The target was a type II toxin-antitoxin system PemK/MazF family toxin from Alphaproteobacteria.

Target sequence: MKRGAVVLAVVPGEYGKPRPAVVVQSNLFIPHHPSIIICPITSELQDTPISRLPVHSTKKNGLHLPSEIMIDKVIALHRKRIGPVIGALDEDTMLQLSRLLATFLGIAG

Starting antibody Fv, numbered sequentially along its heavy (HC) and light (LC) chains: VH: EVQLVESGAEVKKPGSSVKVSCKASGDGFNVYPISWVRQAPGQGLEWMGGIIPVDDIANYAQKFQGRVTITADESTSTAYMELSSLRSEDTAVYYCARSGHVEYSEPPSYGGMDVWGQGTTVTVSS VL: QSALTQPASVSGSLGQSVTISCTGSSSNIGGYNDVSWYQQHPGKAPNLMIYDTNRASGVSNRFSGSKSGNTASLTISGLQAEDEADYYCSSAASPDTTVFGGGTKLTVL

Predicted starting complex, target first:
């Protein structure tokens, strides 16, 4: 599991189904840290700039529907809540996601 | 790759309890819903309840509320279903099943059961 | 006394198409997208064919699912002898419960 992996995850307070999510934690901290920081992925498309990043379904990313990465819902999950890796986002998408996260979190100046 | 292997057939007397195990292979046991579904001879499928192992919260069909207990053990990747106060009408094949499809926007559910155990025959007789 | 009503039996000739209906209410099929179809051959565990109107992995494109209002439908085209089996629909019935239909025996003539 590396930064950019698309995983199944169970977010607290949501009944039952695993959801797709992208790992946004630094690779330096993934192997040993008890939690993993993710952004959930949804098929409820809102097309809201900055808080959502559109992503198409592909074999590489493991998604089955046109989707959006939810930047505004970034969360740390206990490692137990992270299921299998189902794919990975490409480098261009991860660059865009990283820039949106920095903007949304107020660390991009 | 995922397989569900259930415990062996059981013969029980009325009034007793039965506990069926369901061992999952493969990754992700903690995050997949596990359901228990029974089928009496010549009858249809009946959902009894289910659990999400990481949340340790079981949900039950109203018919079985109070008689069924569903649990999960993360360390062994095993789910359990215990049915108490057995009657002859509880004679059935008991399946465990996993819901492995990805849900993006809908309320969570136990639908889309894509992996099934082989079934455990429970016979309740005097 | 299933909340989801299926015909007890349907039949069709080799090479033809059949449709199996599953009728519920706004409390289940009409209120949720989580509707699934299972095939069961005698003495075997059920096999997932359709979930949320999508074919499960490895299922022939002869099988299709649809939904309108409180009714879901499974259509099997180009009937083959191996399609002779019992078919069950299922639907979410609350945020955390599901129910099966009573089942339909398909006979291939």
């Amino acid at each position: 599991m590396k930064r950019g992996a698309v995983v199944l995850a169970v977010v607290p307070g949501e009944y039952g189904k695993p959801r797709p999510a992208v790992v946004v934690q630094s690779n330096l901290f993934i192997p040993h840290h008890p939690s993993i920081i993710i952004c959930p992925i949804t098929s409820e498309l809102q097309d809201t700039p900055i808080s959502r990043l559109p992503v198409h379904s592909t074999k590489k990313n493991g998604l089955h529907l046109p989707s959006e990465i939810m930047i505004d819902k970034v969360i740390a999950l206990h490692r137990k809540r992270i299921g299998p890796v189902i794919g990975a986002l490409d480098e261009d998408t991860m660059l865009q996601l990283s820039r949106l996260l920095a903007t949304f979190l107020g660390i991009a100046g | 790759e995922v397989q569900l292997v259930e415990s062996g057939a059981e013969v029980k007397k009325p009034g007793s309890s039965v506990k069926v195990s369901c061992k999952a292979s493969g990754d992700g046991f903690n995050v997949y819903p596990i359901s228990w579904v029974r089928q009496a001879p010549g009858q249809g499928l009946e959902w009894m309840g289910g659990i999400i192992p990481v949340d340790d919260i079981a949900n039950y069909a109203q018919k079985f509320q109070g008689r069924v207990t569903i649990t999960a053990d993360e360390s062994t990747s095993t789910a359990y279903m215990e049915l108490s106060s057995l009657r002859s009408e509880d004679t059935a094949v008991y399946y465990c099943a996993r819901s492995g499809h990805v849900e993006y926007s809908e309320p969570p559910s136990y639908g889309g059961m894509d992996v099934w155990g082989q079934g455990t025959t429970v016979t309740v007789s005097s | 006394q299933s909340a989801l009503t299926q015909p007890a039996s349907v039949s069709g000739s080799l090479g033809q198409s059949v449709t199996i209906s599953c009728t519920g209410s706004s409390s289940n099929i009409g209120g949720y997208n989580d509707v699934s179809w299972y095939q069961q051959h005698p003495g075997k565990a059920p096999n997932l064919m359709i979930y949320d109107t999508n074919r499960a992995s490895g299922v022939s494109n002869r099988f299709s699912g649809s939904k309108s209002g409180n009714t879901a439908s499974l259509t099997i085209s180009g009937l083959q002898a191996e399609d002779e089996a019992d078919y069950y629909c299922s639907s979410a019935a609350s945020p955390d419960t599901t129910v099966f239909g009573g089942g339909t025996k398909l006979t291939v003539l």

Every structure and effect reported here was computed by a predictive model rather than measured.

As a variant of the starting design, the initial reference, HC Val54→Glu was predicted to be a far weaker binder. The CDR-H2 valine had rested against target Val10, Lys80 and Arg81, whereas the glutamate could not be placed reliably. Despite its positive charges, this patch appeared to suit a compact nonpolar side chain.

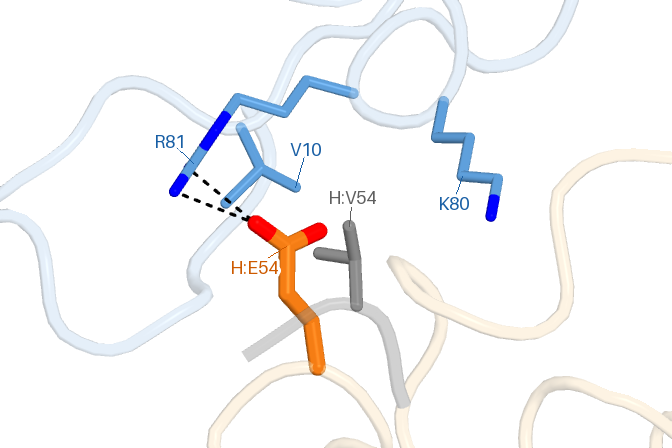
HC Val54→Glu beside target Val10, Lys80 and Arg81, with the old side chain gray, the new one orange and target residues blue. In every panel, a dashed line is a polar contact in that particular model; the text counts only contacts that most of the models share.

When HC Val31→Ile and Ser109→Ala were tried together, modelled binding rose. In CDR-H1, isoleucine kept the contacts with target Val10, Arg81 and Gly83 and also reached Leu8 and Pro18, while the CDR-H3 alanine, like the serine, only grazed the target. Fuller hydrophobic packing may have outweighed contacts lost by HC Tyr32 and Val102, although neither substitution was isolated. This mutant became the reference.

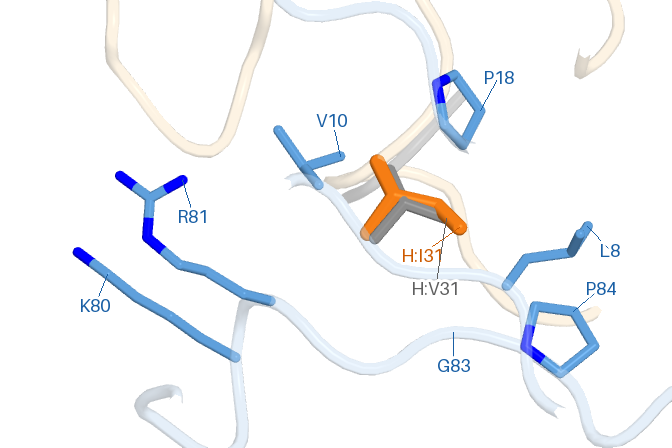
HC Val31→Ile among target Leu8, Val10, Pro18, Arg81 and Gly83.

For HC Ile31→Phe with Tyr104→Gly, predicted binding was sharply down. Phenylalanine exchanged target Leu8 and Pro18 for Ile82 and Pro84, suggesting that the ring fitted the isoleucine site poorly. In CDR-H3, glycine gave up the tyrosine's packing against target Glu44 and formed a backbone hydrogen bond to Ser43. Either change could have been responsible.

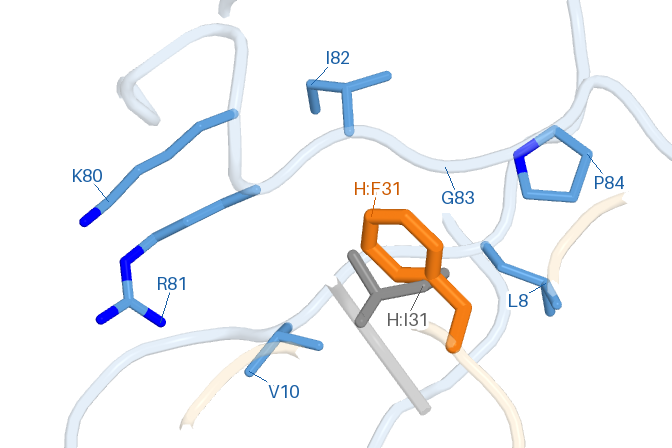
HC Ile31→Phe with target Leu8, Val10, Arg81, Ile82 and Pro84.

The computed verdict on HC Val54→Tyr with Glu103→Trp was greatly reduced binding. The CDR-H3 glutamate had hydrogen-bonded to target Ser43, the His64 side chain and the backbone of His64 and Leu65. Tryptophan, which lacks the carboxylate's acceptor oxygens, lay against target Lys17 and Pro18 instead. The tyrosine added a hydrogen bond to target Arg81, but HC Asp55 lost its salt bridge to that residue, so both sites may have contributed.

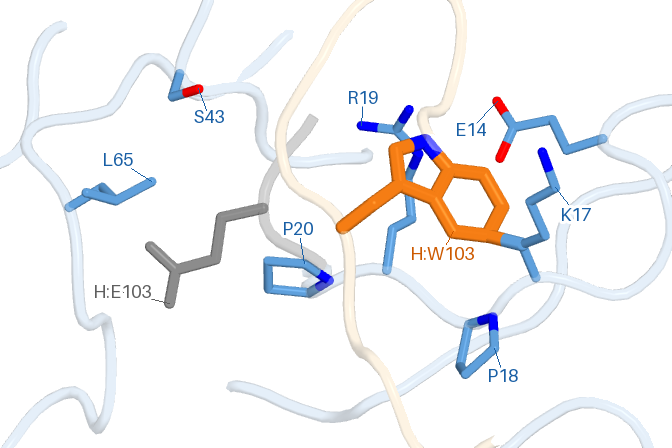
HC Glu103→Trp with target Lys17, Pro18, Pro20, Ser43 and Leu65.

HC Gly112→Gln was probably a neutral change, according to the model. This CDR-H3 glycine had made no consistent contact, and glutamine merely brushed target Lys17. The substitution was not retained.

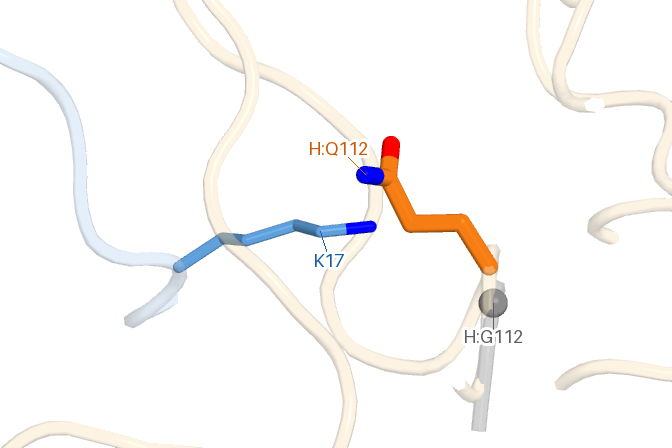
HC Gly112→Gln near target Lys17.

Relative to the reference, HC Asp27→Tyr with Glu106→Arg was a weaker predicted binder. Neither residue at CDR-H1 position 27 engaged the target steadily. In CDR-H3, the glutamate had lain against target Glu14 and Tyr15, whereas arginine made a backbone hydrogen bond to Glu44. The charge reversal may have redirected the loop, though it was not tested alone.

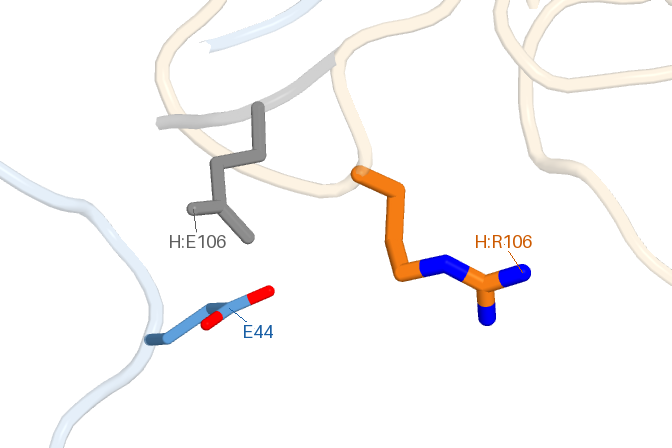
HC Glu106→Arg near target Glu44, with the old binder overlaid on the new pose.

With HC Asp27→Pro, modelled binding held about steady. Proline made no lasting target contact either, and a reshuffling of contacts at HC His101 and Val102 brought no evident advantage. The reference kept its aspartate.

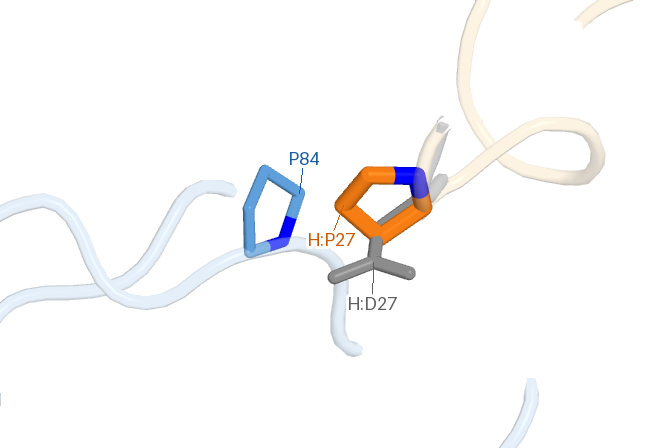
HC Asp27→Pro with target Pro84.

The prediction for HC Pro33→Met with Val102→Tyr was essentially flat. Methionine lost the CDR-H1 proline's contact with target Lys17. In CDR-H3, tyrosine traded the valine's Lys17 contact and backbone hydrogen bond with Pro18 for packing against target Leu8, Pro18, Pro20 and His64. The binder shifted, gains and losses apparently cancelled, and neither substitution was kept.

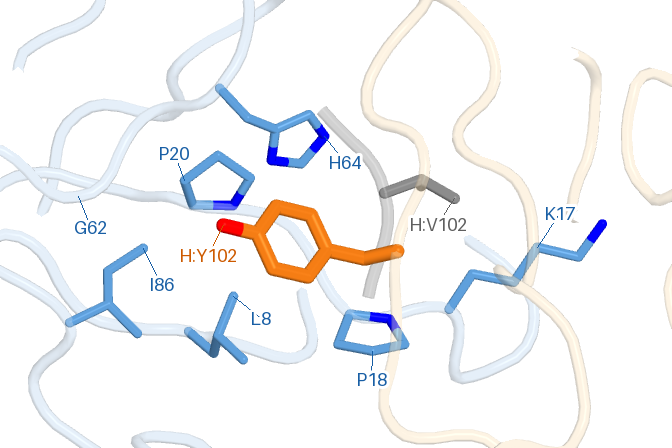
HC Val102→Tyr among target Leu8, Lys17, Pro18, Pro20 and His64.

The model's verdict on HC His101→Tyr was improved binding. Histidine at this CDR-H3 position had touched target Leu8 and Pro18, and tyrosine extended the contact to Pro20. Aromatic rings stack well against proline, so the larger ring plausibly covered this nonpolar surface better. LC Tyr51 also gained a hydrogen bond to target Lys17. The substitution was carried into the reference.

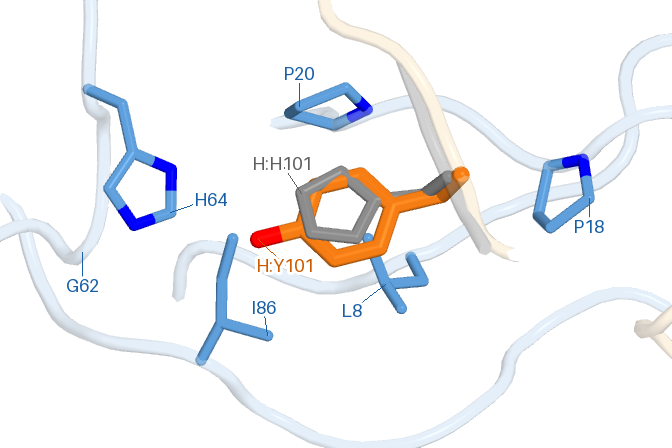
HC His101→Tyr beside target Leu8, Pro18 and Pro20.

HC Val102→Arg with Glu103→Ile was expected to be a much worse binder. Where valine had packed against target Lys17, arginine only skimmed it and Pro18, perhaps because of like-charge repulsion. Isoleucine kept a backbone hydrogen bond to target Ser43 but lost the glutamate's bonds to His64 and Leu65. The pairing left their separate costs unresolved.

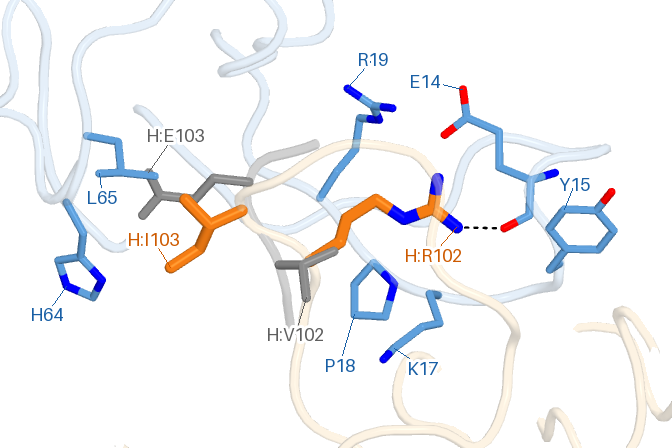
HC Val102→Arg and Glu103→Ile with target Lys17, Pro18, His64 and Leu65.

As a single substitution in the reference, HC Val54→Tyr gave a far weaker predicted binder. Tyrosine still met target Lys80 and Arg81 but no longer touched Val10. Together with the glutamate result, this suggested that the site required both the small size and the nonpolar character of valine.

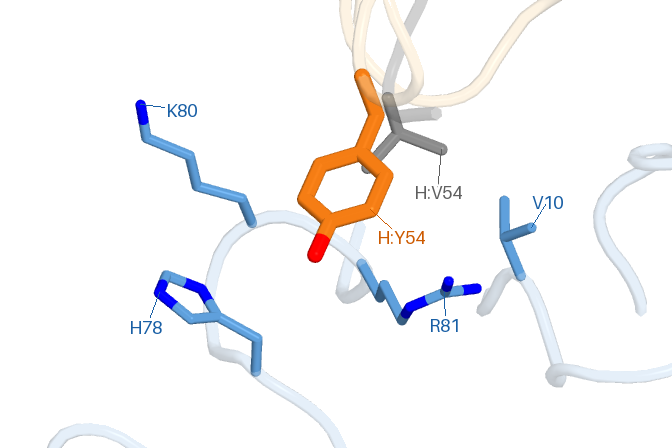
HC Val54→Tyr near target Val10, His78, Lys80 and Arg81.

When HC Tyr104→Gly was combined with Asp114→Gly, computed binding rose. The tyrosine's packing against target Glu44 gave way to backbone hydrogen bonds to Arg19 and Ser43, while HC position 114, at the base of CDR-H3, remained without steady contact. HC Glu106 gained hydrogen bonds to the backbone of target Tyr15, Gly16 and Lys17. Glycine's flexibility may have let the loop settle more closely, although neither substitution could be credited alone, and both entered the reference. The result also cast suspicion on the phenylalanine in the earlier mutant containing HC Gly104.

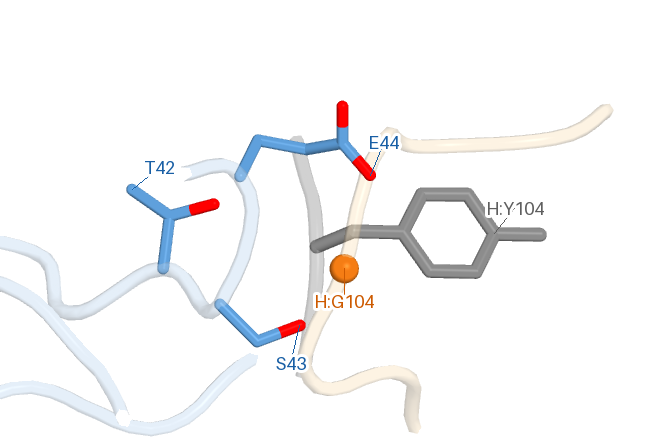
HC Tyr104→Gly beside target Thr42, Ser43 and Glu44.

For HC Glu103→Ile alone, predicted binding was steeply down. Isoleucine touched target His64 and Ile86 but made none of the glutamate's hydrogen bonds. The binder shifted, and HC Ile31 and Tyr32 both lost contact with target Pro18, implying that the glutamate's polar network helped position loops beyond its own.

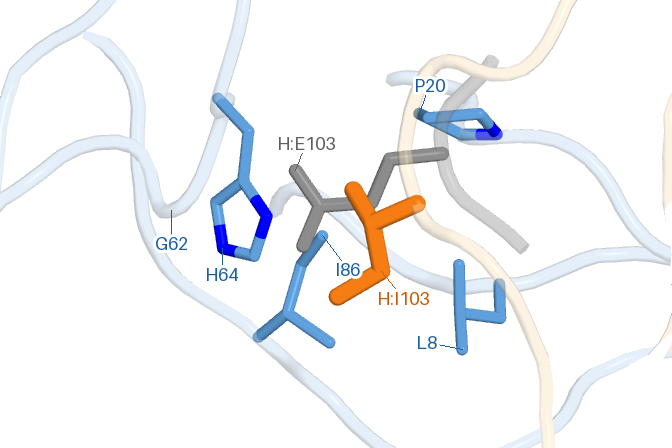
HC Glu103→Ile with target Pro20, His64 and Ile86, the old binder being overlaid on the new pose.

HC Tyr101→Leu was modelled as a worse binder. Leucine retained target Leu8 and Pro18 but, like the original histidine, missed Pro20. New contacts elsewhere did not compensate, supporting the inference that the reach of the tyrosine ring mattered more than hydrophobicity alone.

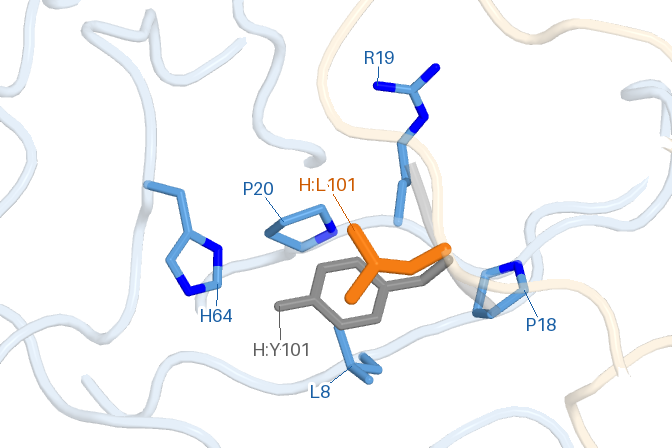
HC Tyr101→Leu beside target Leu8, Pro18 and Pro20.

Compared with the reference, HC Ile31→Met was predicted to be a far weaker binder. Methionine kept target Val10, Arg81 and Gly83 and added Ile82, but lost Leu8 and Pro18, as phenylalanine had. HC Glu106 also lost its hydrogen bond to target Tyr15 and its packing against Lys17. The branched isoleucine apparently filled this site in a way that a flexible, unbranched chain could not.

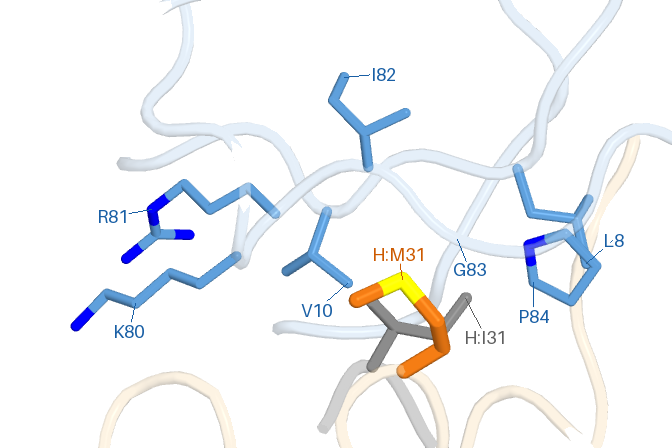
HC Ile31→Met among target Leu8, Val10, Arg81, Ile82 and Gly83.

The best design overall carried HC Val31→Ile, His101→Tyr, Tyr104→Gly, Ser109→Ala and Asp114→Gly. It was predicted to bind far better than the starting design, through a confidently modelled interface.

Final sequence: VH: EVQLVESGAEVKKPGSSVKVSCKASGDGFNIYPISWVRQAPGQGLEWMGGIIPVDDIANYAQKFQGRVTITADESTSTAYMELSSLRSEDTAVYYCARSGYVEGSEPPAYGGMGVWGQGTTVTVSS VL: QSALTQPASVSGSLGQSVTISCTGSSSNIGGYNDVSWYQQHPGKAPNLMIYDTNRASGVSNRFSGSKSGNTASLTISGLQAEDEADYYCSSAASPDTTVFGGGTKLTVL

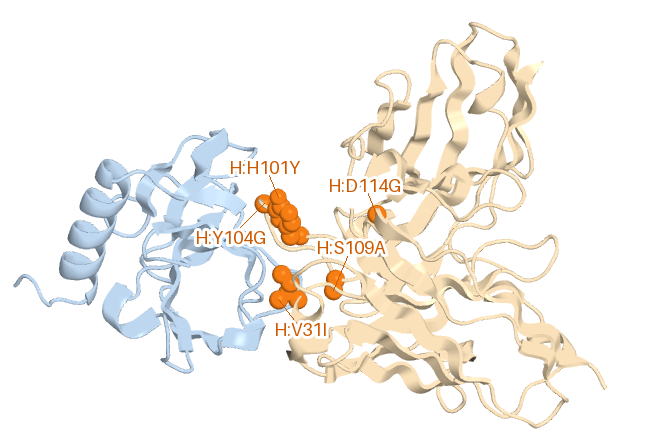
The final complex, with the target pale blue, the binder pale orange and side chains differing from the start shown as orange spheres.

Taken together, the predictions favored closely fitted nonpolar packing beside a polar anchor. The packing came from a branched isoleucine at HC 31 spanning target Leu8, Val10 and Pro18, a compact valine at HC 54 against Val10, and a tyrosine at HC 101 reaching both Pro18 and Pro20. The anchor was HC Glu103, hydrogen-bonded to target Ser43, His64 and Leu65. Supporting contacts, not tested singly, joined HC Asp55 to target Arg81, the backbone of HC Gly104 to target Arg19 and Ser43, and HC Glu106 to the target backbone from Tyr15 to Lys17. Substitutions at HC 27 and 112 offered no gain. The predictions argued against methionine and probably phenylalanine at HC 31, acidic or bulky residues at HC 54, shorter side chains at HC 101, hydrophobic replacements for HC Glu103 and, more tentatively, a positive charge at HC 106.